Reading a Designed Minibinder Against a RelE/ParE Family Toxin, Mutation by Mutation

The target is a type II toxin-antitoxin system RelE/ParE family toxin from Methanobrevibacter, possibly one domain of it.

Target sequence: MIIKIYASCPNKIRNESQLNAVLQEILGDSIIEWIYEKDFFKSLKKLDKSVLSQLLKKIKQIFLNPDVGKHLSANRKGQQEVYVADSFRLYYSFCKKENRIEFLEFSHKKHQ

Starting binder sequence: QRSPLARARAALREILREGKPKDLRAAVRAILRRNPMTLAERASFYFDAADILKENPDQVDPDAIKYFEKLGEMARAVLEKQ

In silico complex, binder last:
């Protein structure tokens, strides 16, 4: 056998082209589509490799099962949340009709 | 005003008119991000994309045709489970 080792995480996300390539790699051949908010992309540019790696692993879990995140209410109704690296939260939504995930926000739980 | 499916088809044809794309899969995904549509419409688009690629054999890798046919079948399978 050849052991398929998905993916060495890049050290940094430098631009949207690279982000899209990384997301496509961890998605594989799944029929899930994704989009993201500009602020989500900007947050990823600031991350060190350790946090980025954990975020990408969590995103892969979401691609495999969009229902994994905690369903939110009130001002975030329709959104879901997962924790990353103990102190960050990833907010996303899943549109079943479109089979599409939207990555909304990635932030430290205190925003500092 | 054109439907998202019609816009996506037109965008793919324009890319192929310009020559062989450097990364066809990335180009198609960008088209789909710009043109949100239902999964049913995406299934149609994937099969339409395969047909469009067959019309332009000099601009495409034959494996790309099979890839989009596979995505179309996968989209149909998801729709049947809904």
């Amino acid at each position: 056998m050849i052991i398929k080792i998905y993916a060495s995480c890049p050290n940094k996300i430098r631009n949207e082209s690279q982000l899209n390539a990384v997301l496509q790699e961890i998605l594989g051949d799944s029929i899930i589509e994704w989009i993201y908010e500009k602020d989500f992309f900007k947050s990823l540019k600031k991350l060190d490799k350790s946090v980025l790696s954990q975020l990408l692993k969590k995103i892969k879990q979401i691609f495999l099962n969009p229902d994994v995140g905690k369903h939110l209410s009130a001002n975030r109704k329709g959104q879901q949340e997962v924790y990353v690296a103990d102190s960050f939260r990833l907010y996303y939504s899943f549109c079943k009709k479109e089979n599409r995930i939207e990555f909304l926000e990635f932030s430290h739980k205190k925003h500092q | 005003q054109r439907s998202p499916l019609a816009r996506a088809r037109a965008a793919l044809r324009e890319i192929l008119r310009e020559g062989k794309p450097k990364d066809l899969r990335a180009a198609v995904r960008a088209i789909l991000r710009r043109n949100p549509m239902t999964l049913a419409e995406r299934a149609s688009f994937y099969f339409d994309a395969a047909d469009i690629l067959k019309e332009n054999p000099d601009q495409v890798d034959p494996d790309a045709i099979k890839y989009f046919e596979k995505l179309g079948e996968m989209a149909r399978a998801v729709l049947e489970k809904q």

The structures and binding effects described here were all computed by structure prediction; none was measured in a laboratory.

The first round started from the design above, the first incumbent, meaning the best design so far. The mutation was Ala75Val, on helix 4 of the binder, where the small alanine made only slight contact with the target's Ile31. The variant was predicted to bind much worse, and the incumbent stayed. The model found no dependable placement for it, so there are no new contacts to read. Valine is bulkier than alanine, and a likely reason is that this spot had little room to spare.

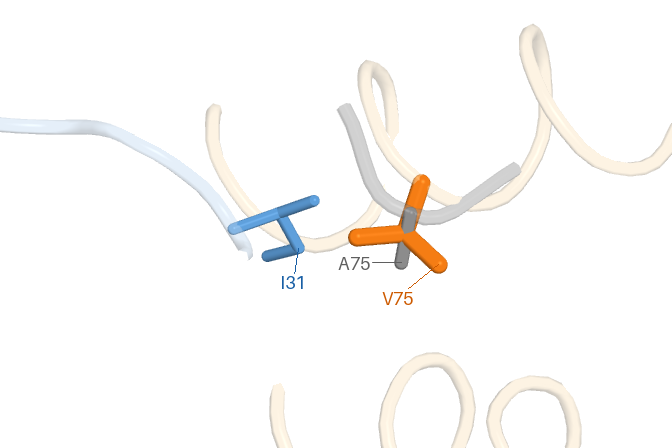
Close-up of Ala75Val laid onto the earlier design's pose, with the old side chain in gray, the new one in orange and the target's Ile31 in blue. Here and below, any dashes link polar atoms that lie close in one sampled model; the text goes by what most predictions agree on, which may be fewer bonds.

The second round paired Arg29Asn on helix 2 with Tyr46Leu on helix 3. Arg29 had hydrogen-bonded to the target's Gln24, formed a salt bridge with Glu33 and packed against Trp34, while Tyr46 lay at the edge of Ile31 and Glu33. Together the mutations were predicted to diminish binding greatly, and neither was kept. Again the complex could not be placed with confidence. Asparagine is short and uncharged, so it could not have replaced the salt bridge, but the pair does not show which mutation did the harm.

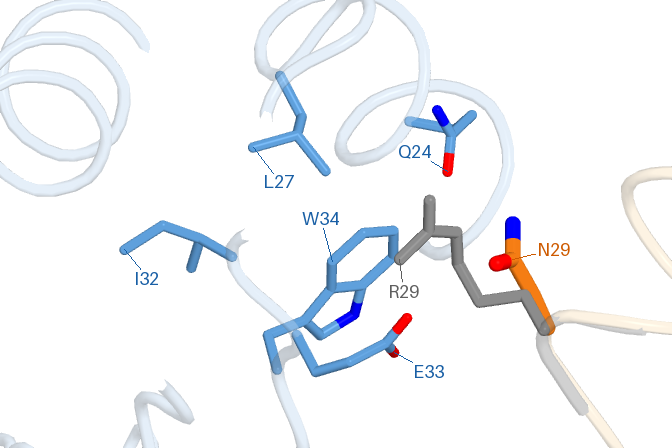
Close-up of Arg29Asn laid onto the earlier design's pose, with the target's Gln24, Leu27, Ile32, Glu33 and Trp34.

In the third round Tyr46Leu returned, this time beside Arg33Val on helix 2. Arg33 had packed on the target's Ile35, and Tyr46 had the same marginal contacts as before. This pair, too, was a far poorer predicted binder, and the incumbent was unchanged. With no trustworthy pose, the contacts cannot explain the result. Valine removes a positive charge at 33, but Tyr46Leu was present in both failed pairs, so the blame cannot be assigned.

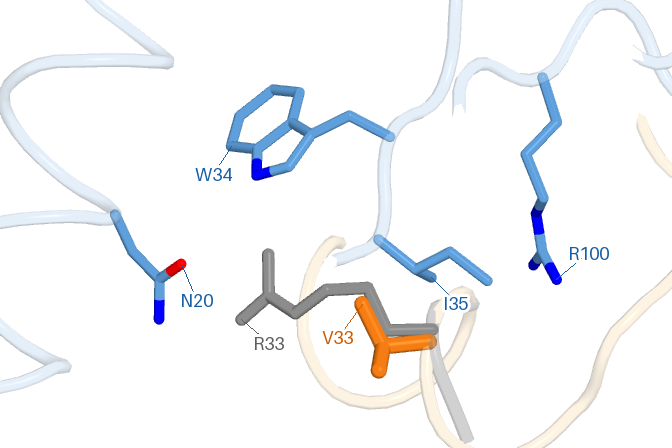
Close-up of Arg33Val laid onto the earlier design's pose, with the target's Asn20, Trp34, Ile35 and Arg100.

The next round tested Pro36Arg, in the loop between helices 2 and 3. The proline had packed on the target's Arg100. The mutation was predicted to boost binding, and the variant became the new incumbent. Arg36 now packed on Ile35 instead. Elsewhere, Arg29 lost its salt bridge with Glu33 and its packing on Trp34, and Arg33 no longer packed on Ile35. The gain therefore did not come from a longer list of contacts; perhaps the larger side chain simply covered Ile35 better.

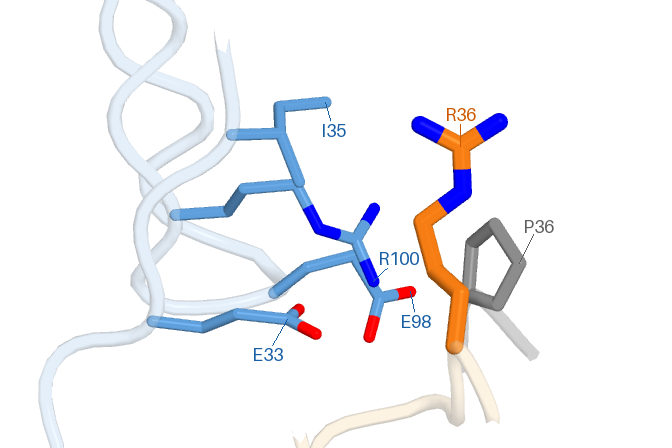
Close-up of Pro36Arg, with the target's Glu33, Ile35, Glu98 and Arg100.

Position 36 was then changed again, with Arg36Tyr. The incumbent's arginine packed on Ile35 of the target. Predicted binding was about the same, so Arg36 was retained. Tyr36 packed on both Ile35 and Arg100, and the binder's Arg29 gained a hydrogen bond to the backbone of Ile32, but Arg42 lost its salt bridge with Glu33. Both arginine and tyrosine are large enough to cover Ile35, which may be why they came out level.

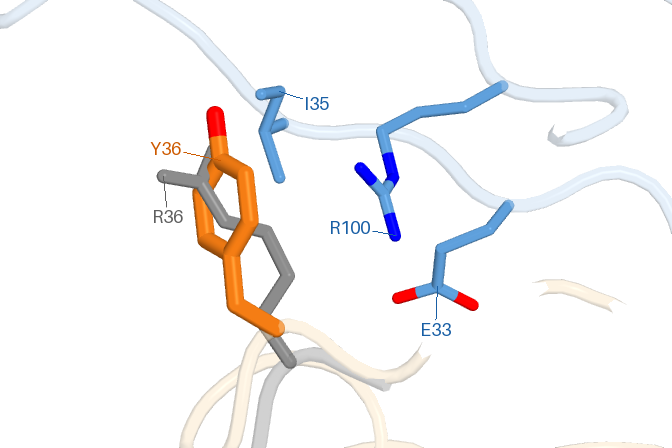
Close-up of Arg36Tyr, with the target's Glu33, Ile35 and Arg100.

The following round made the mild mutation Arg33Lys on helix 2. In the incumbent, Arg33 hydrogen-bonded to the backbone of the target's Trp34 and packed on that residue. The change made no clear difference to predicted binding, and the arginine stayed. Lys33 kept the backbone hydrogen bond but not the packing, while the binder's Val78 picked up contact with Asn99. Lysine also keeps the positive charge, which probably helps explain why it was tolerated.

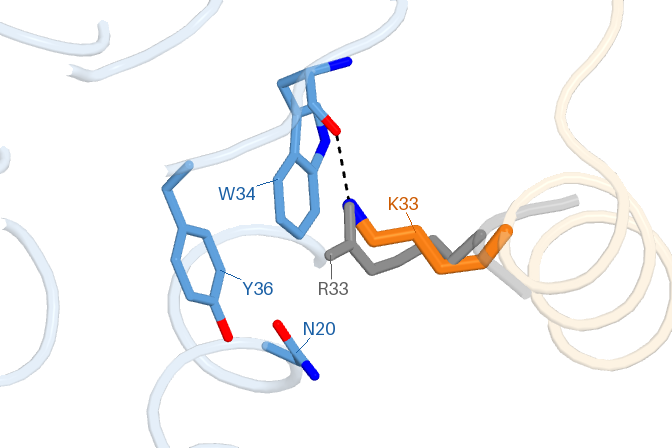
Close-up of Arg33Lys, with the target's Asn20, Trp34 and Tyr36.

Two mutations came next: Tyr67Phe on helix 4 and Gln82Arg in the loop at the binder's end. Tyr67 had hydrogen-bonded to the target's Asp29 and packed on it; Gln82 had hydrogen-bonded to the backbone of Lys96 and Lys97 and packed on Lys97. The double mutant was predicted to bind worse, and the incumbent stood. Phe67 still packed on Asp29 but, lacking a hydroxyl, lost the hydrogen bond. Arg82 kept all its partner's contacts. Meanwhile Glu33 exchanged its salt bridge with Arg42 for ones with Arg29 and Arg33. The lost hydrogen bond is a plausible cause, though the two mutations were not separated.

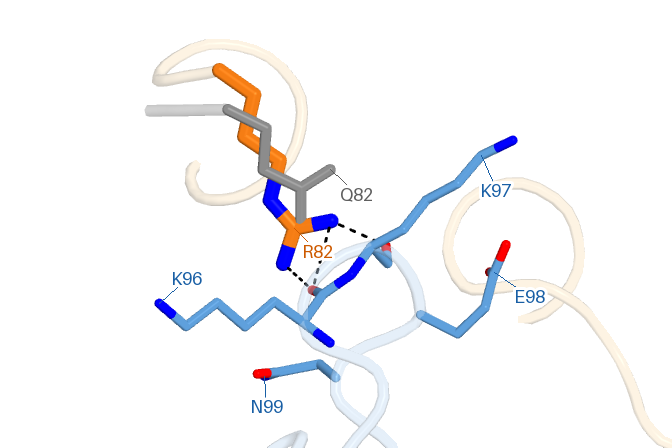
Close-up of Gln82Arg, with the target's Lys96, Lys97, Glu98 and Asn99.

Another pair followed: Arg42Gln on helix 3 and Gln82His. Arg42 had packed on the target's Glu33, formed a salt bridge with it and hydrogen-bonded to the backbone of Glu98, although it sat near the like-charged Arg100. Gln82 had the Lys96 and Lys97 contacts just described. The pair made a poorer predicted binder and was dropped. Gln42 kept only the hydrogen bond to Glu98, since a neutral side chain cannot form a salt bridge, and His82 held no steady contact. Arg29 and Arg33 formed salt bridges with Glu33 instead, evidently without making up the difference. Which mutation cost more is unknown.

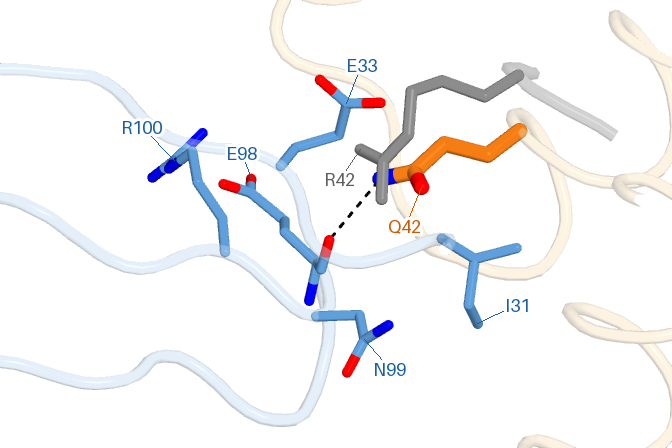
Close-up of Arg42Gln, with the target's Ile31, Glu33, Glu98, Asn99 and Arg100.

The next round cut back two neighboring side chains with Arg33Ala and Arg36Gly. Arg33 had hydrogen-bonded to the backbone of Trp34 and packed on it, and Arg36 had packed on Ile35. The result was predicted to bind far worse, leaving the incumbent in place. No reliable pose emerged. Both replacements are small and uncharged, so the loss of reach and charge is a reasonable suspicion, shared between the two positions.

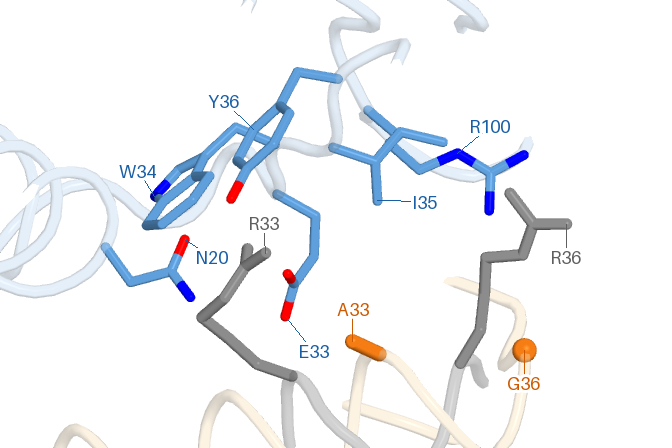
Close-up of Arg33Ala and Arg36Gly, with the target's Asn20, Glu33, Trp34, Ile35, Tyr36 and Arg100.

Attention then moved to Met37Leu, in the loop after helix 2. Met37 touched the target through its own backbone, which hydrogen-bonded to Arg100. Predicted binding held steady, and the methionine was kept. Leu37 made the same backbone hydrogen bond, while Arg29 packed on Trp34 and Arg33 on Glu33. Leucine and methionine are both hydrophobic and similar in size, which fits the even result.

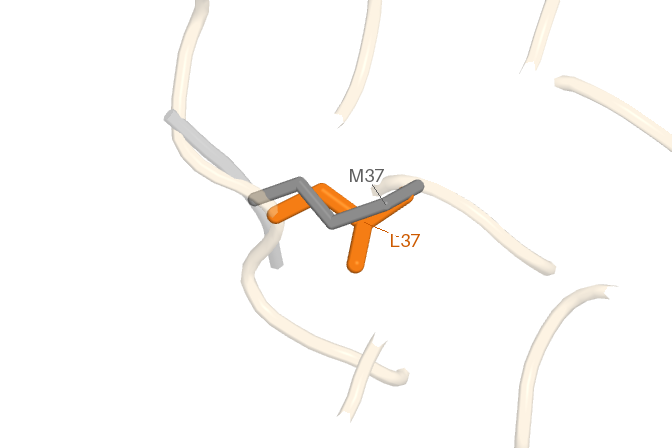
Close-up of Met37Leu, with no target residue close enough to be drawn.

Arg29Tyr followed, on helix 2. By now Arg29 packed on the target's Gln24 and hydrogen-bonded to the backbone of Gly28 and Ser30. The variant was a better predicted binder and became the incumbent. Tyr29 still packed on Gln24 but made neither hydrogen bond, so the contacts do not account for the gain. Perhaps an aromatic ring suits this surface better than a flexible charged chain.

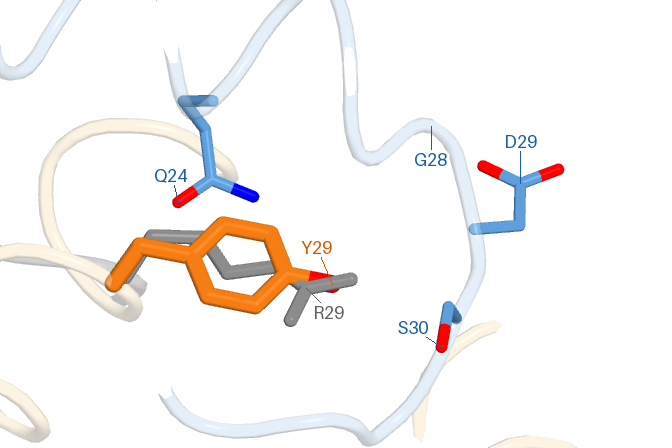
Close-up of Arg29Tyr, with the target's Gln24, Gly28, Asp29 and Ser30.

Position 37 came up again with Met37Gln. As before, the methionine's contact was a backbone hydrogen bond to the target's Arg100. This time the mutation was predicted to diminish binding, and it was rejected. Gln37 preserved that hydrogen bond, though Arg33 stopped packing on Asn20. Since leucine had been tolerated here, the likely problem is glutamine's polarity.

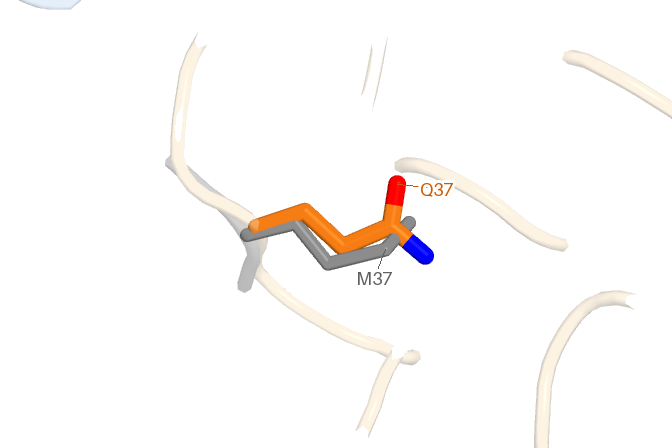
Close-up of Met37Gln, with no target residue close enough to be drawn.

Val28Ile, on helix 2, altered a residue with no steady target contact. It left predicted binding essentially unchanged and was not adopted. Ile28 made no steady contact either, so a neutral result is unsurprising.

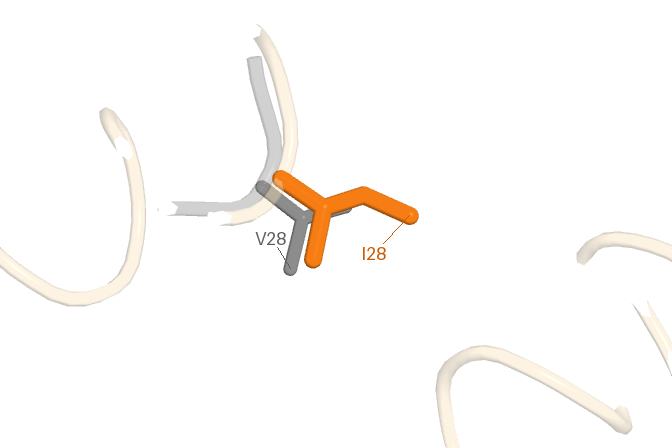
Close-up of Val28Ile, with no target residue close enough to be drawn.

On helix 4, Met74Gln replaced a methionine that packed on the target's Ile31. The variant was predicted to bind about as well as the incumbent, which was retained. Gln74 only grazed Asp29 and Ile31. One hydrophobic contact here seems to be dispensable, perhaps because other binder residues also cover Ile31.

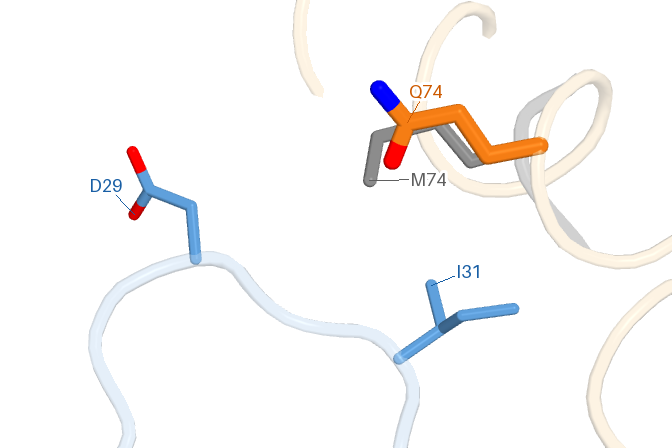
Close-up of Met74Gln, with the target's Asp29 and Ile31.

Arg33Tyr then tested position 33 alone. Arg33 packed on the target's Asn20 and Trp34 and hydrogen-bonded to Gln24. The variant was predicted to bind far worse, so the arginine remained. Tyr33 packed on Ile35. Arg42 gained a hydrogen bond to the backbone of Asn99, Ala75 packed on Ile31, and Tyr67 exchanged its Asp29 contacts for a hydrogen bond to the backbone of Gly28. Tyrosine is large but carries no positive charge, whereas the tolerated lysine does; that is the likeliest difference.

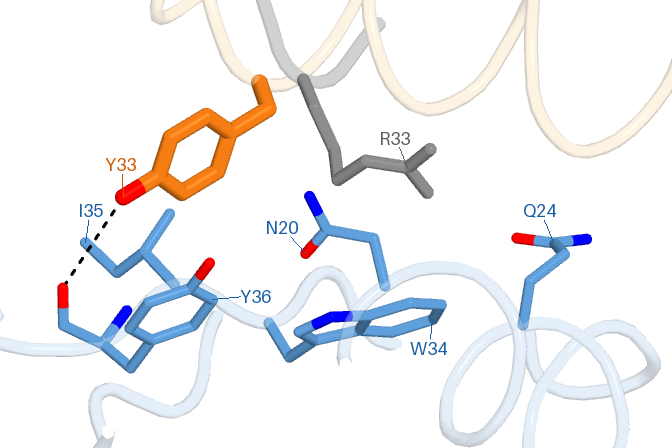
Close-up of Arg33Tyr, with the target's Asn20, Gln24, Trp34, Ile35 and Tyr36.

The next round combined Ala26Phe and Leu32Met, both on helix 2. Ala26 had no steady contact, and Leu32 only skimmed the target's Glu33. Together they were predicted to boost binding, and both were carried forward. Phe26 packed on Asn20 and Gln24, Met32 touched Glu33 as lightly as leucine had, and Tyr29 reached Leu27. Arg33 lost its contacts with Asn20 and Gln24, and Arg36 no longer crowded the like-charged Arg100. The new aromatic packing is a plausible source of the gain, but Leu32Met was never tested separately.

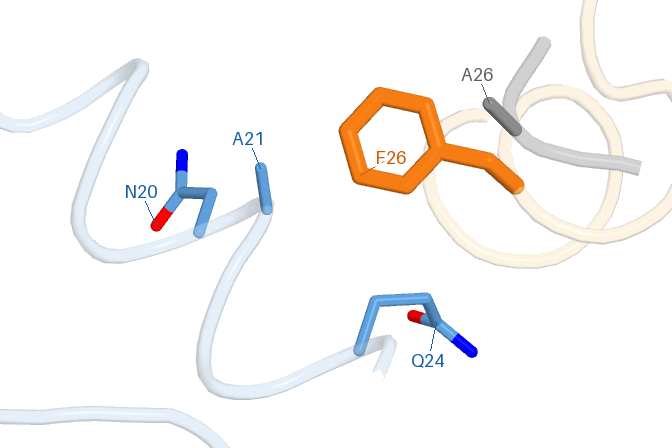
Close-up of Ala26Phe, with the target's Asn20, Ala21 and Gln24.

That last variant was the best design overall. It carries Ala26Phe, Arg29Tyr, Leu32Met and Pro36Arg, and was predicted to bind far better than the starting design, in a confidently modelled pose.

Final binder sequence: QRSPLARARAALREILREGKPKDLRFAVYAIMRRNRMTLAERASFYFDAADILKENPDQVDPDAIKYFEKLGEMARAVLEKQ

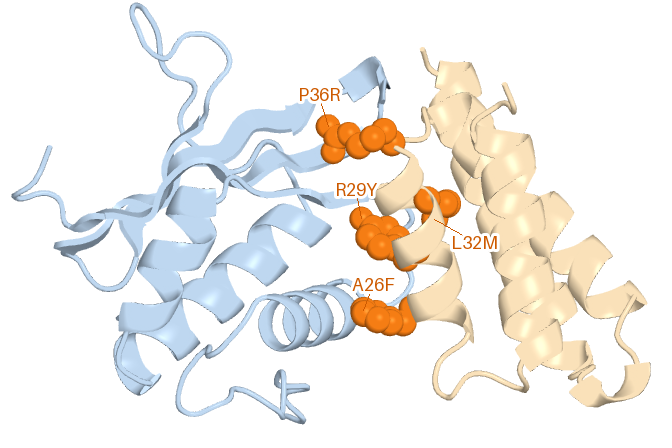
The whole final complex, with the target in pale blue, the binder in pale orange and the side chains that differ from the start as orange spheres.

What does this target want from a binder? The predictions favor aromatic side chains on helix 2 facing Asn20, Gln24 and Leu27: tyrosine at 29 and, with the doubt left by its partner mutation, phenylalanine at 26. Position 33 calls for a positive charge near Trp34; lysine matched arginine, while tyrosine alone, and valine and alanine in pairs, fared much worse. Position 36 favors a large side chain over Ile35, whether arginine or tyrosine. Position 37 should stay hydrophobic. Arg42, opposite Glu33, and Tyr67 and Gln82, near Asp29 and the Lys96-Lys97 stretch, are best kept, though they were changed only in pairs. So is Tyr46, whose leucine replacement appeared only in failed pairs. Avoid added bulk at Ala75. Positions 28 and 74 tolerated the one change each received.